# Mutating a nanobody against the ribonuclease VapC

The target was the ribonuclease VapC from Acidobacteriota, or possibly one domain of it: MTTVLDASALLRFLDDEAGAERVERLLNEAISGDLVLLMSAVNWGEVIYAVAHRQGLSAATELLNKLSGLRIAVVPCSSEDAAEAALFKARYKIPYADAFAACLAKQNSAALVTADYDFKTIPAGMLKIEFLPRKS

The starting binder was this nanobody: EVQLQASGGGLVQPGGSLRLSCAASGITLSDANLSWYRQAPGKQREVVATIFLTGLINYQDSVEGRFTISRDMAKNTVYLQMNSLKPEDTAVYFCNALAYSGKVKQYWGQGTQVTVSS

Co-folded model of the target and the binder:
Amino acid sequence: MTTVLDASALLRFLDDEAGAERVERLLNEAISGDLVLLMSAVNWGEVIYAVAHRQGLSAATELLNKLSGLRIAVVPCSSEDAAEAALFKARYKIPYADAFAACLAKQNSAALVTADYDFKTIPAGMLKIEFLPRKS
Amino acid sequence: EVQLQASGGGLVQPGGSLRLSCAASGITLSDANLSWYRQAPGKQREVVATIFLTGLINYQDSVEGRFTISRDMAKNTVYLQMNSLKPEDTAVYFCNALAYSGKVKQYWGQGTQVTVSS
């Protein structure tokens, strides 16, 4: 079984917010190898940027070291991946970084786990999307 | 077509050492995350060591300092050097590859038994 996280999902876990327990269960399943947990390198960069922005570059560097212990396979982005994501963005009117997460999930026949409701523009038959709870 | 063949298990006394080998065919090791997993009787399978595609290495806390994962690109082989073995290291050990070749695919080797007993 293969599941894709976007930046919003991983941040829910890192910040211990609504949906964090769901992401923690996915991380634990990845430890056993029962689940392949993927993240686009683009979305990985978004997480690092979010931490750098709010806590500084030193904190972001420390986060990179800690995240190496998580069982998330960070998938490199090719020029072909960037082009596919651009067409996906044009078609479904989502942010470019979100398109990388969606394309990665499509390419791998994987569910996408996200807290970002921008993905609602994607038809249900196109991609399996699990939305984390909204923050109250 | 992808095959991972693990070997090197056996019976060893506490404090002893073993070296596991995992010969790969059908993939190039530089295109994959390479891991060793273990499964003890009645327990869930768990990852003990990984070499990521980037070259970074991660160990489970309980084996860090005692186990060393490595790879030999010329032999297309992954190794796990296990030192200072303890009874709780008794398990079937599996090599694993997560290959990045278009679609991300996971491959499992057959297990090799490691038994640490006096």

None of these nanobodies was made or tested, so every structure and binding effect is a prediction. Residues are numbered sequentially along each chain, without an antibody numbering scheme.

## The site

The starting nanobody used both its framework and its CDR loops. Framework residues Y37, R45, V47 and W108 gathered around target I31 to D34, where a helix runs into a loop. Binder S35 and T50 hydrogen-bonded to target R71. CDR3 covered a nonpolar surface formed by target V36, L38, V75 and P76, and reached target Q107 and N108.

A script chose the mutations. Each variant was built on, and compared with, the best design so far, called the working design.

## L53Y

With L53Y, the nanobody was predicted to bind the target more readily. The CDR2 leucine had only grazed target P76, whereas tyrosine rested against it. Aromatic rings often stack well on proline, which may explain the gain. L53Y entered the working design.

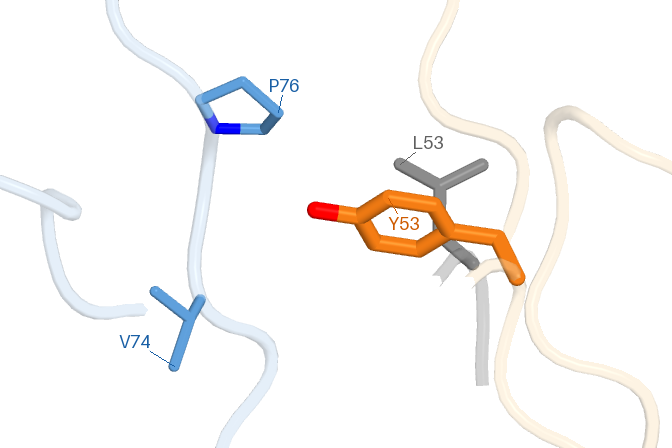
L53Y beside target V74 and P76, with the old side chain gray, the new one orange and target residues blue. Dashes in these pictures mark polar contacts in a single prediction; the text follows the consensus of the predictions, so the two can differ.

## Y53K

The Y53K variant bound far worse in the prediction. Tyrosine had leaned on target P76, but with lysine the nanobody could not be placed reliably. A flexible, charged chain is probably a poor substitute for a flat ring here. Y53 stayed.

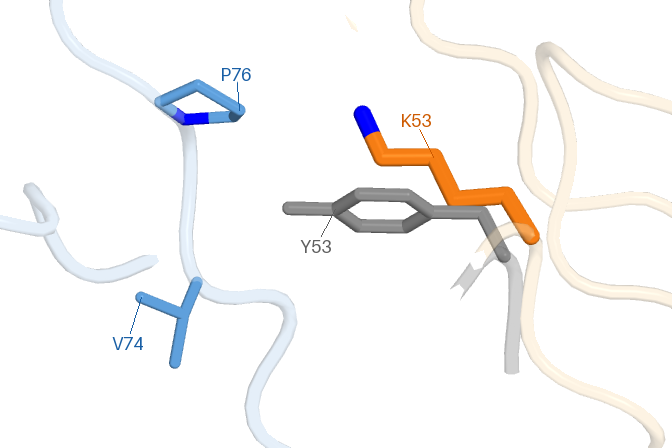
Y53K near target V74 and P76.

## F52Y+Q106D

Predicted binding after F52Y+Q106D fell sharply. In CDR2, F52 had brushed target S68, while Q106 in CDR3 had hydrogen-bonded to the backbone of target G33 and touched V36. The variant gave no trustworthy complex. Aspartate is shorter than glutamine and lacks its hydrogen-bond donor, a plausible problem, but either mutation could have been responsible. Both were dropped.

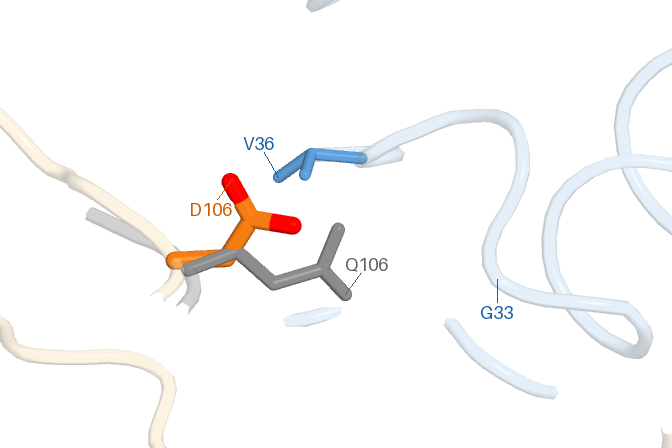
Q106D near target G33 and V36.

## F52T+K103T

Here F52T+K103T raised predicted binding. Position 52 lost its faint contact with target S68. In CDR3, K103 had lain against target Q107, whereas threonine only skimmed Q107 and N108. These lighter contacts do not explain the gain, and neither mutation was tried alone. Both joined the working design.

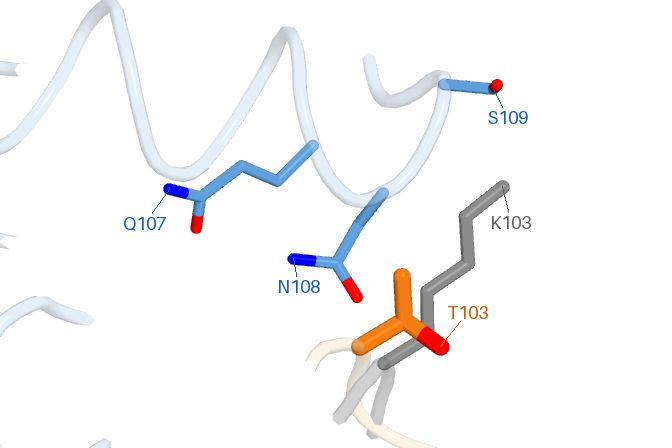
K103T near target Q107, N108 and S109.

## L98S

Carrying L98S, the nanobody was expected to bind much less readily. The CDR3 leucine had sat against target V36, and serine left no dependable binding pose. A small polar side chain probably cannot replace that hydrophobic contact. L98 was retained.

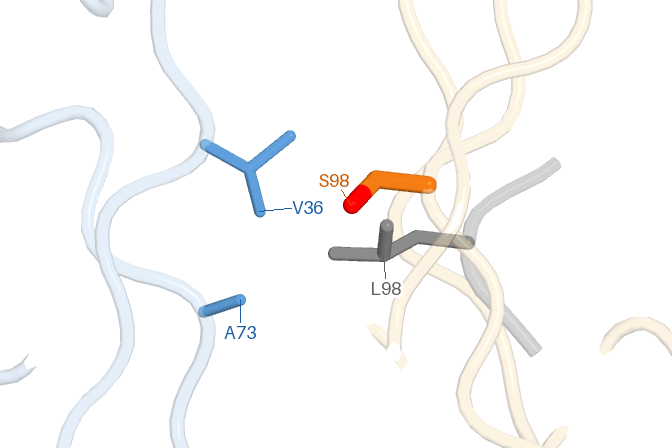
L98S near target V36 and A73.

## D31N+T52K

The D31N+T52K variant was predicted to bind better. Binder position 31, in CDR1, made no lasting target contact before or after. At position 52, lysine just reached target S68, which threonine had not. The longer reach or the pair's more positive charge may have helped, though so faint a contact explains little. Both were carried forward.

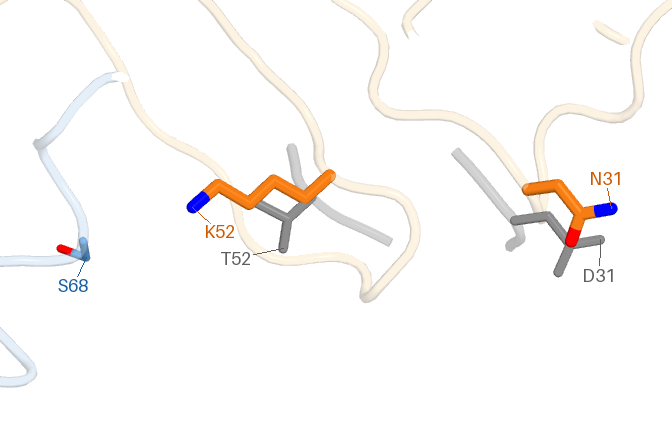
D31N+T52K with target S68.

## Y53L

Computed binding after Y53L was greatly reduced. The restored leucine made no consistent contact with the target, where tyrosine had covered target P76. This reversal supported the idea that the ring suits the proline better, and the working design kept Y53.

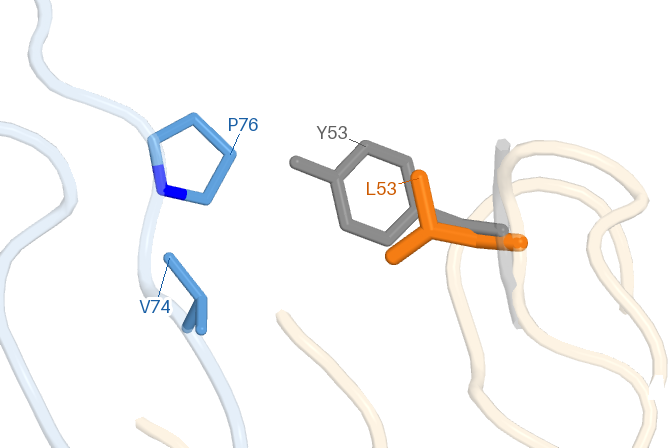
Y53L beside target V74 and P76.

## Y53D

Here Y53D lowered predicted binding steeply, and it was discarded. It removed the ring that met target P76, and no reliable pose emerged. Aspartate is short and costly to pull out of water, so it probably fits this nonpolar spot poorly. Both positive and negative charges had now fared badly there.

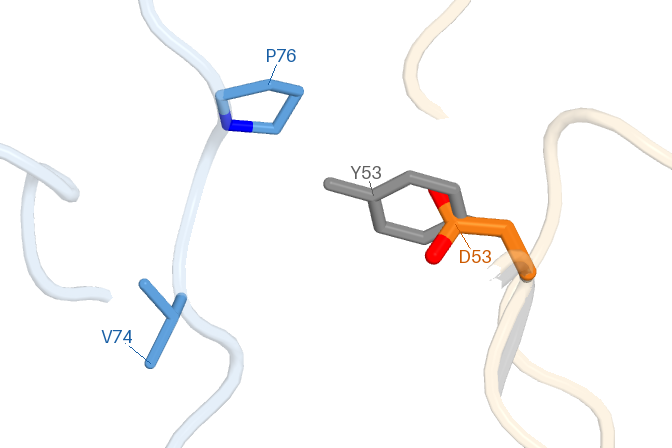
Y53D near target V74 and P76, with the variant laid onto the earlier design's pose.

## N58T+V104Y

With N58T+V104Y, the modelled nanobody bound far less readily. In CDR2, N58 had hydrogen-bonded to the backbone of target S68, while threonine merely rested against that residue. In CDR3, Y104 preserved valine's contacts with target L38 and V75 and its backbone hydrogen bond to target N108.

However, binder Y100 lost its packing against target V75 and P76. The bulky new ring may have crowded it out, but that cannot be separated from the lost hydrogen bond. Neither mutation was kept.

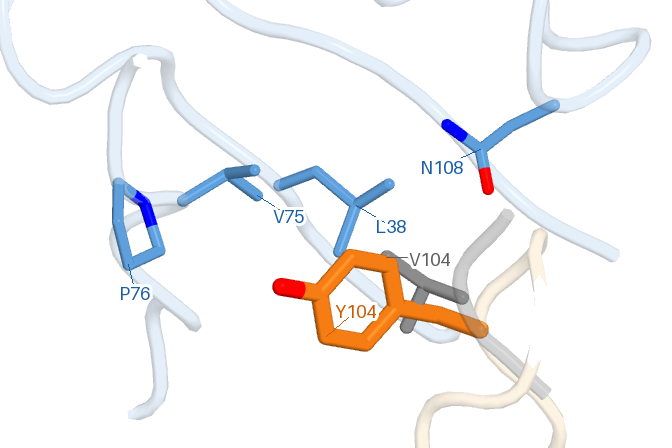
V104Y among target L38, V75, P76 and N108.

## N58K

The N58K variant was computed to bind much worse. Lysine touched target S68 and hydrogen-bonded to it, replacing asparagine's bond to the S68 backbone. The short, neutral amide may fit that backbone better, although the contacts hardly account for so large a loss. N58 stayed.

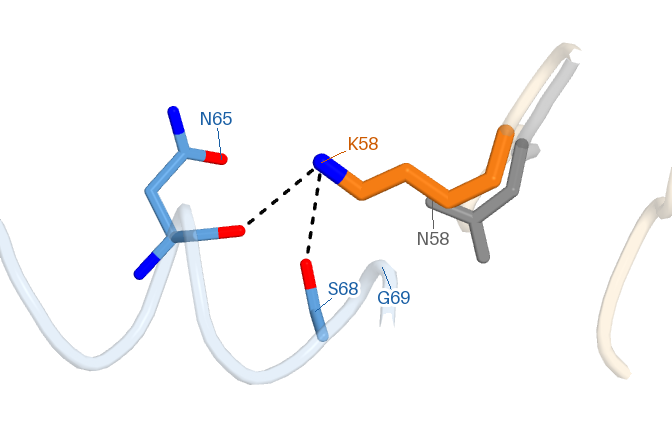
N58K near target N65, S68 and G69.

## S30D+V104A

Predicted binding after S30D+V104A dropped a long way. Position 30 in CDR1 had no stable target contact in either form. A104 still met target L38 and kept the backbone bond to target N108, but no longer reached V75. Lost hydrophobic coverage is a reasonable explanation, though the added charge could also have mattered. The pair was set aside.

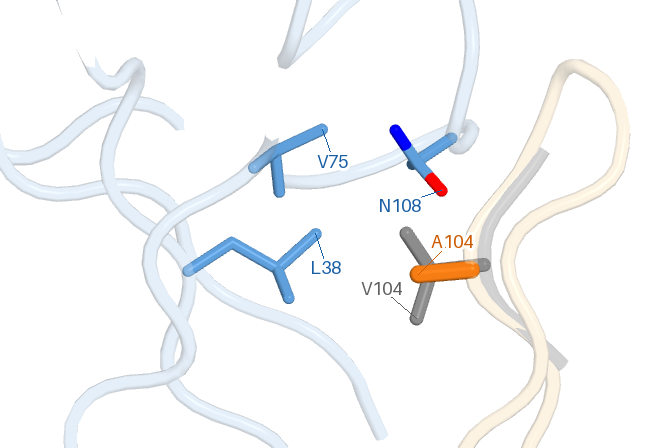
V104A near target L38, V75 and N108.

## N58Q+Y100E

Here N58Q+Y100E cut predicted binding heavily. Glutamine maintained the hydrogen bond to the backbone of target S68. In CDR3, Y100 had lain across target V75 and P76, whereas glutamate only grazed the stretch from A73 to P76, and the nanobody shifted position. A carboxylate probably suits that greasy surface badly, although the longer Q58 may have contributed. Neither was adopted.

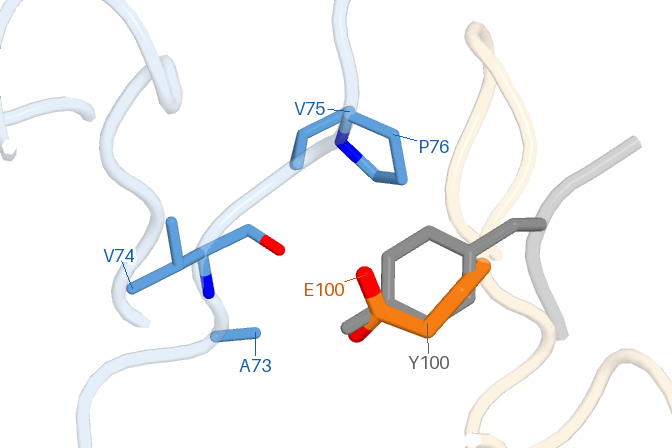
Y100E over target A73, V74, V75 and P76.

## S35D+L98E

Given S35D+L98E, the nanobody was predicted to bind far less readily. S35 in CDR1 had hydrogen-bonded to target R71, and L98 had covered target V36. The variant could not be positioned with confidence. Aspartate might in principle pair with arginine, but burying two new acids, one beside a valine, is likely to be expensive. The working design was unchanged.

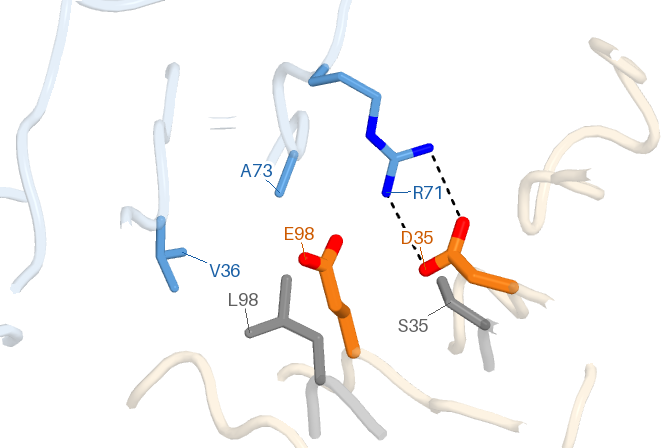
S35D+L98E near target V36, R71 and A73.

## N33E+Y100F

The N33E+Y100F variant bound better in the prediction. In CDR1, N33 had scarcely reached target A73, while glutamate lay against it and formed a salt bridge with target R71. F100 kept tyrosine's contacts with target V75 and P76 and added A73.

CDR2 also engaged more closely: K52 and N58 settled against target S68, and K52 hydrogen-bonded to the backbone of target I72. Either mutation could have helped, and both entered the working design.

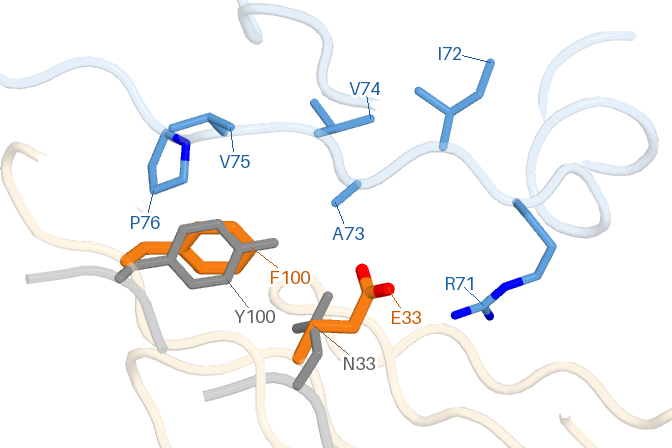
N33E+Y100F along target R71 to P76.

## F100Y

Modelled binding after F100Y was reduced. Phenylalanine had nestled against target A73, V75 and P76, but tyrosine only brushed A73, V74 and P76. Binder K52 lost its packing against target S68, although binder Q106 gained contact with target V36. This reversal isolated position 100 and suggested that the nonpolar patch prefers a ring without a hydroxyl. F100 remained.

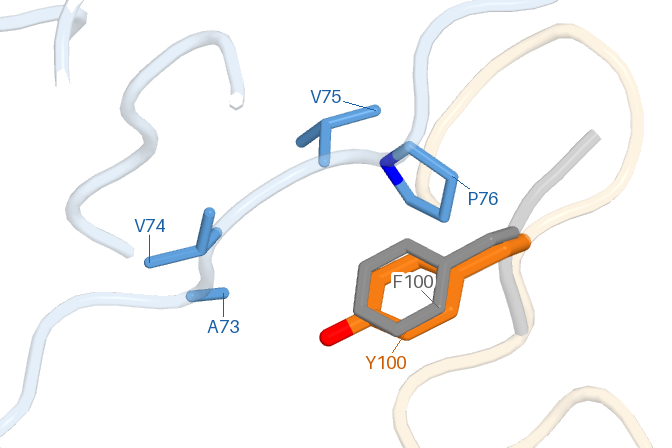
F100Y over target A73, V74, V75 and P76.

## E33D

Here E33D raised predicted binding. The shorter acid gave up the salt bridge to target R71 and only skimmed target A73, while binder K52 lost its packing against target S68. The contacts do not explain the improvement, a reminder that a modelled salt bridge need not be a net benefit. E33D was carried forward.

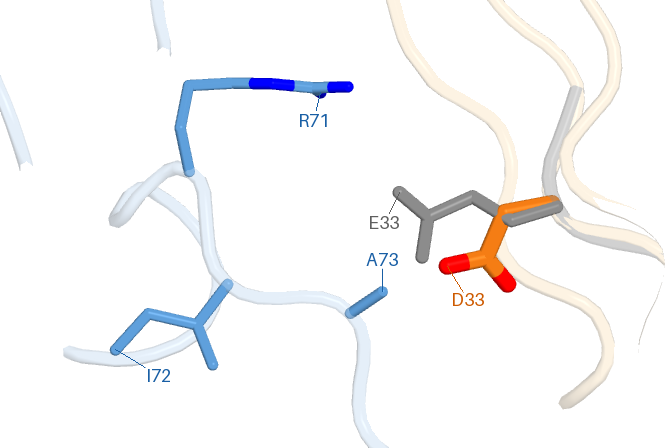
E33D near target R71, I72 and A73.

## Y53L+F100Y

With Y53L+F100Y, the nanobody was expected to bind less readily. Leucine did maintain contact with target P76 this time. Y100 met target V75 and P76 but lacked phenylalanine's contact with A73, and binder T103 came away from target N108. Each reversal had already been unfavorable alone, and the pair was dropped.

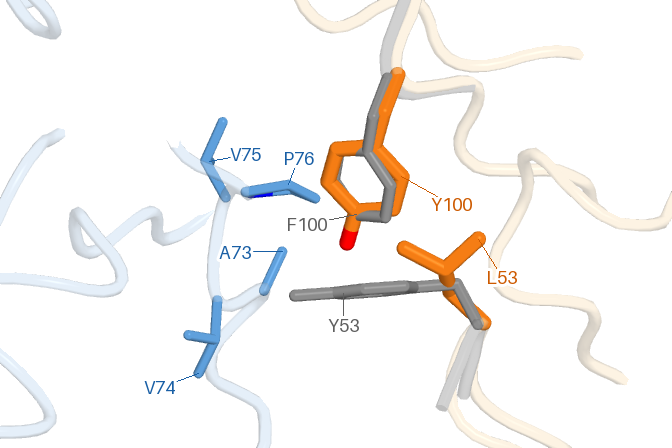
Y53L+F100Y beside target A73, V74, V75 and P76.

## Y53N+F100D

The Y53N+F100D variant was predicted to bind far worse. N53 lost tyrosine's hold on target P76. Where F100 had covered target A73, V75 and P76, aspartate barely reached V75.

Elsewhere, binder V47, L56 and T103 lost their packing against target R71, S68 and N108, respectively. Binder N96 gained a hydrogen bond to target R71, and binder Q106 met target V36, but these apparently could not offset the loss of both rings. Neither mutation was kept.

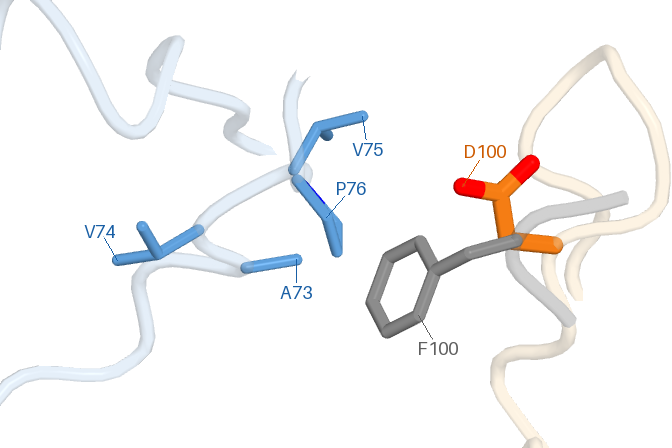
F100D over target A73, V74, V75 and P76.

## The final design

The best design overall was the one produced by E33D: EVQLQASGGGLVQPGGSLRLSCAASGITLSNADLSWYRQAPGKQREVVATIKYTGLINYQDSVEGRFTISRDMAKNTVYLQMNSLKPEDTAVYFCNALAFSGTVKQYWGQGTQVTVSS

Relative to the start, it carried D31N+N33D+F52K+L53Y+Y100F+K103T. It was predicted to bind far better, and its interface was modelled with confidence.

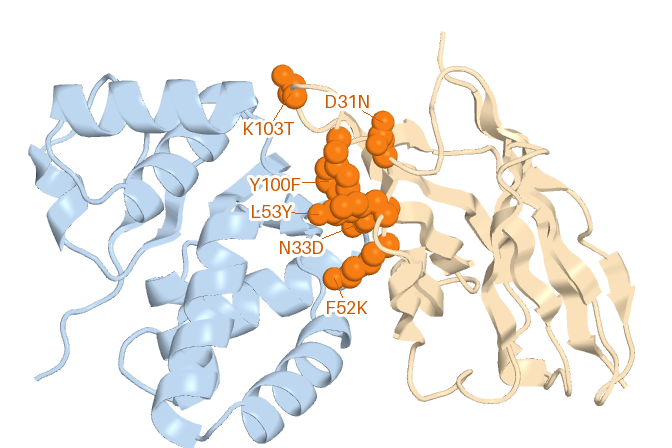
The final complex, with the target pale blue, the binder pale orange and side chains that differ from the start as orange spheres.

## What this target wants from a binder

The predictions favored nonpolar coverage of the target's strands and P76. That meant tyrosine at binder position 53 against target P76, phenylalanine at 100 over target A73, V75 and P76, and leucine at 98 on target V36. Valine at 104 spanned target L38 and V75; larger and smaller replacements fared poorly, though each came with a second mutation.

Around that patch, the predictions preferred asparagine at binder position 58 beside target S68, and aspartate over glutamate at 33. Binder K52 bonded to the backbone of target I72, and binder T103 met target N108, but both arrived in pairs, so their individual value is unknown. Binder Y37, R45, V47, T50 and W108 held target I31 to D34 and R71 and were never varied, while binder Q106 bonded to the backbone of target G33.

The changes to avoid, by these predictions, were charged or small polar side chains at binder positions 53, 98 and 100, and lysine at 58. Even leucine at 53 or tyrosine at 100 reduced predicted binding, suggesting that this surface rewards a close fit as well as hydrophobicity.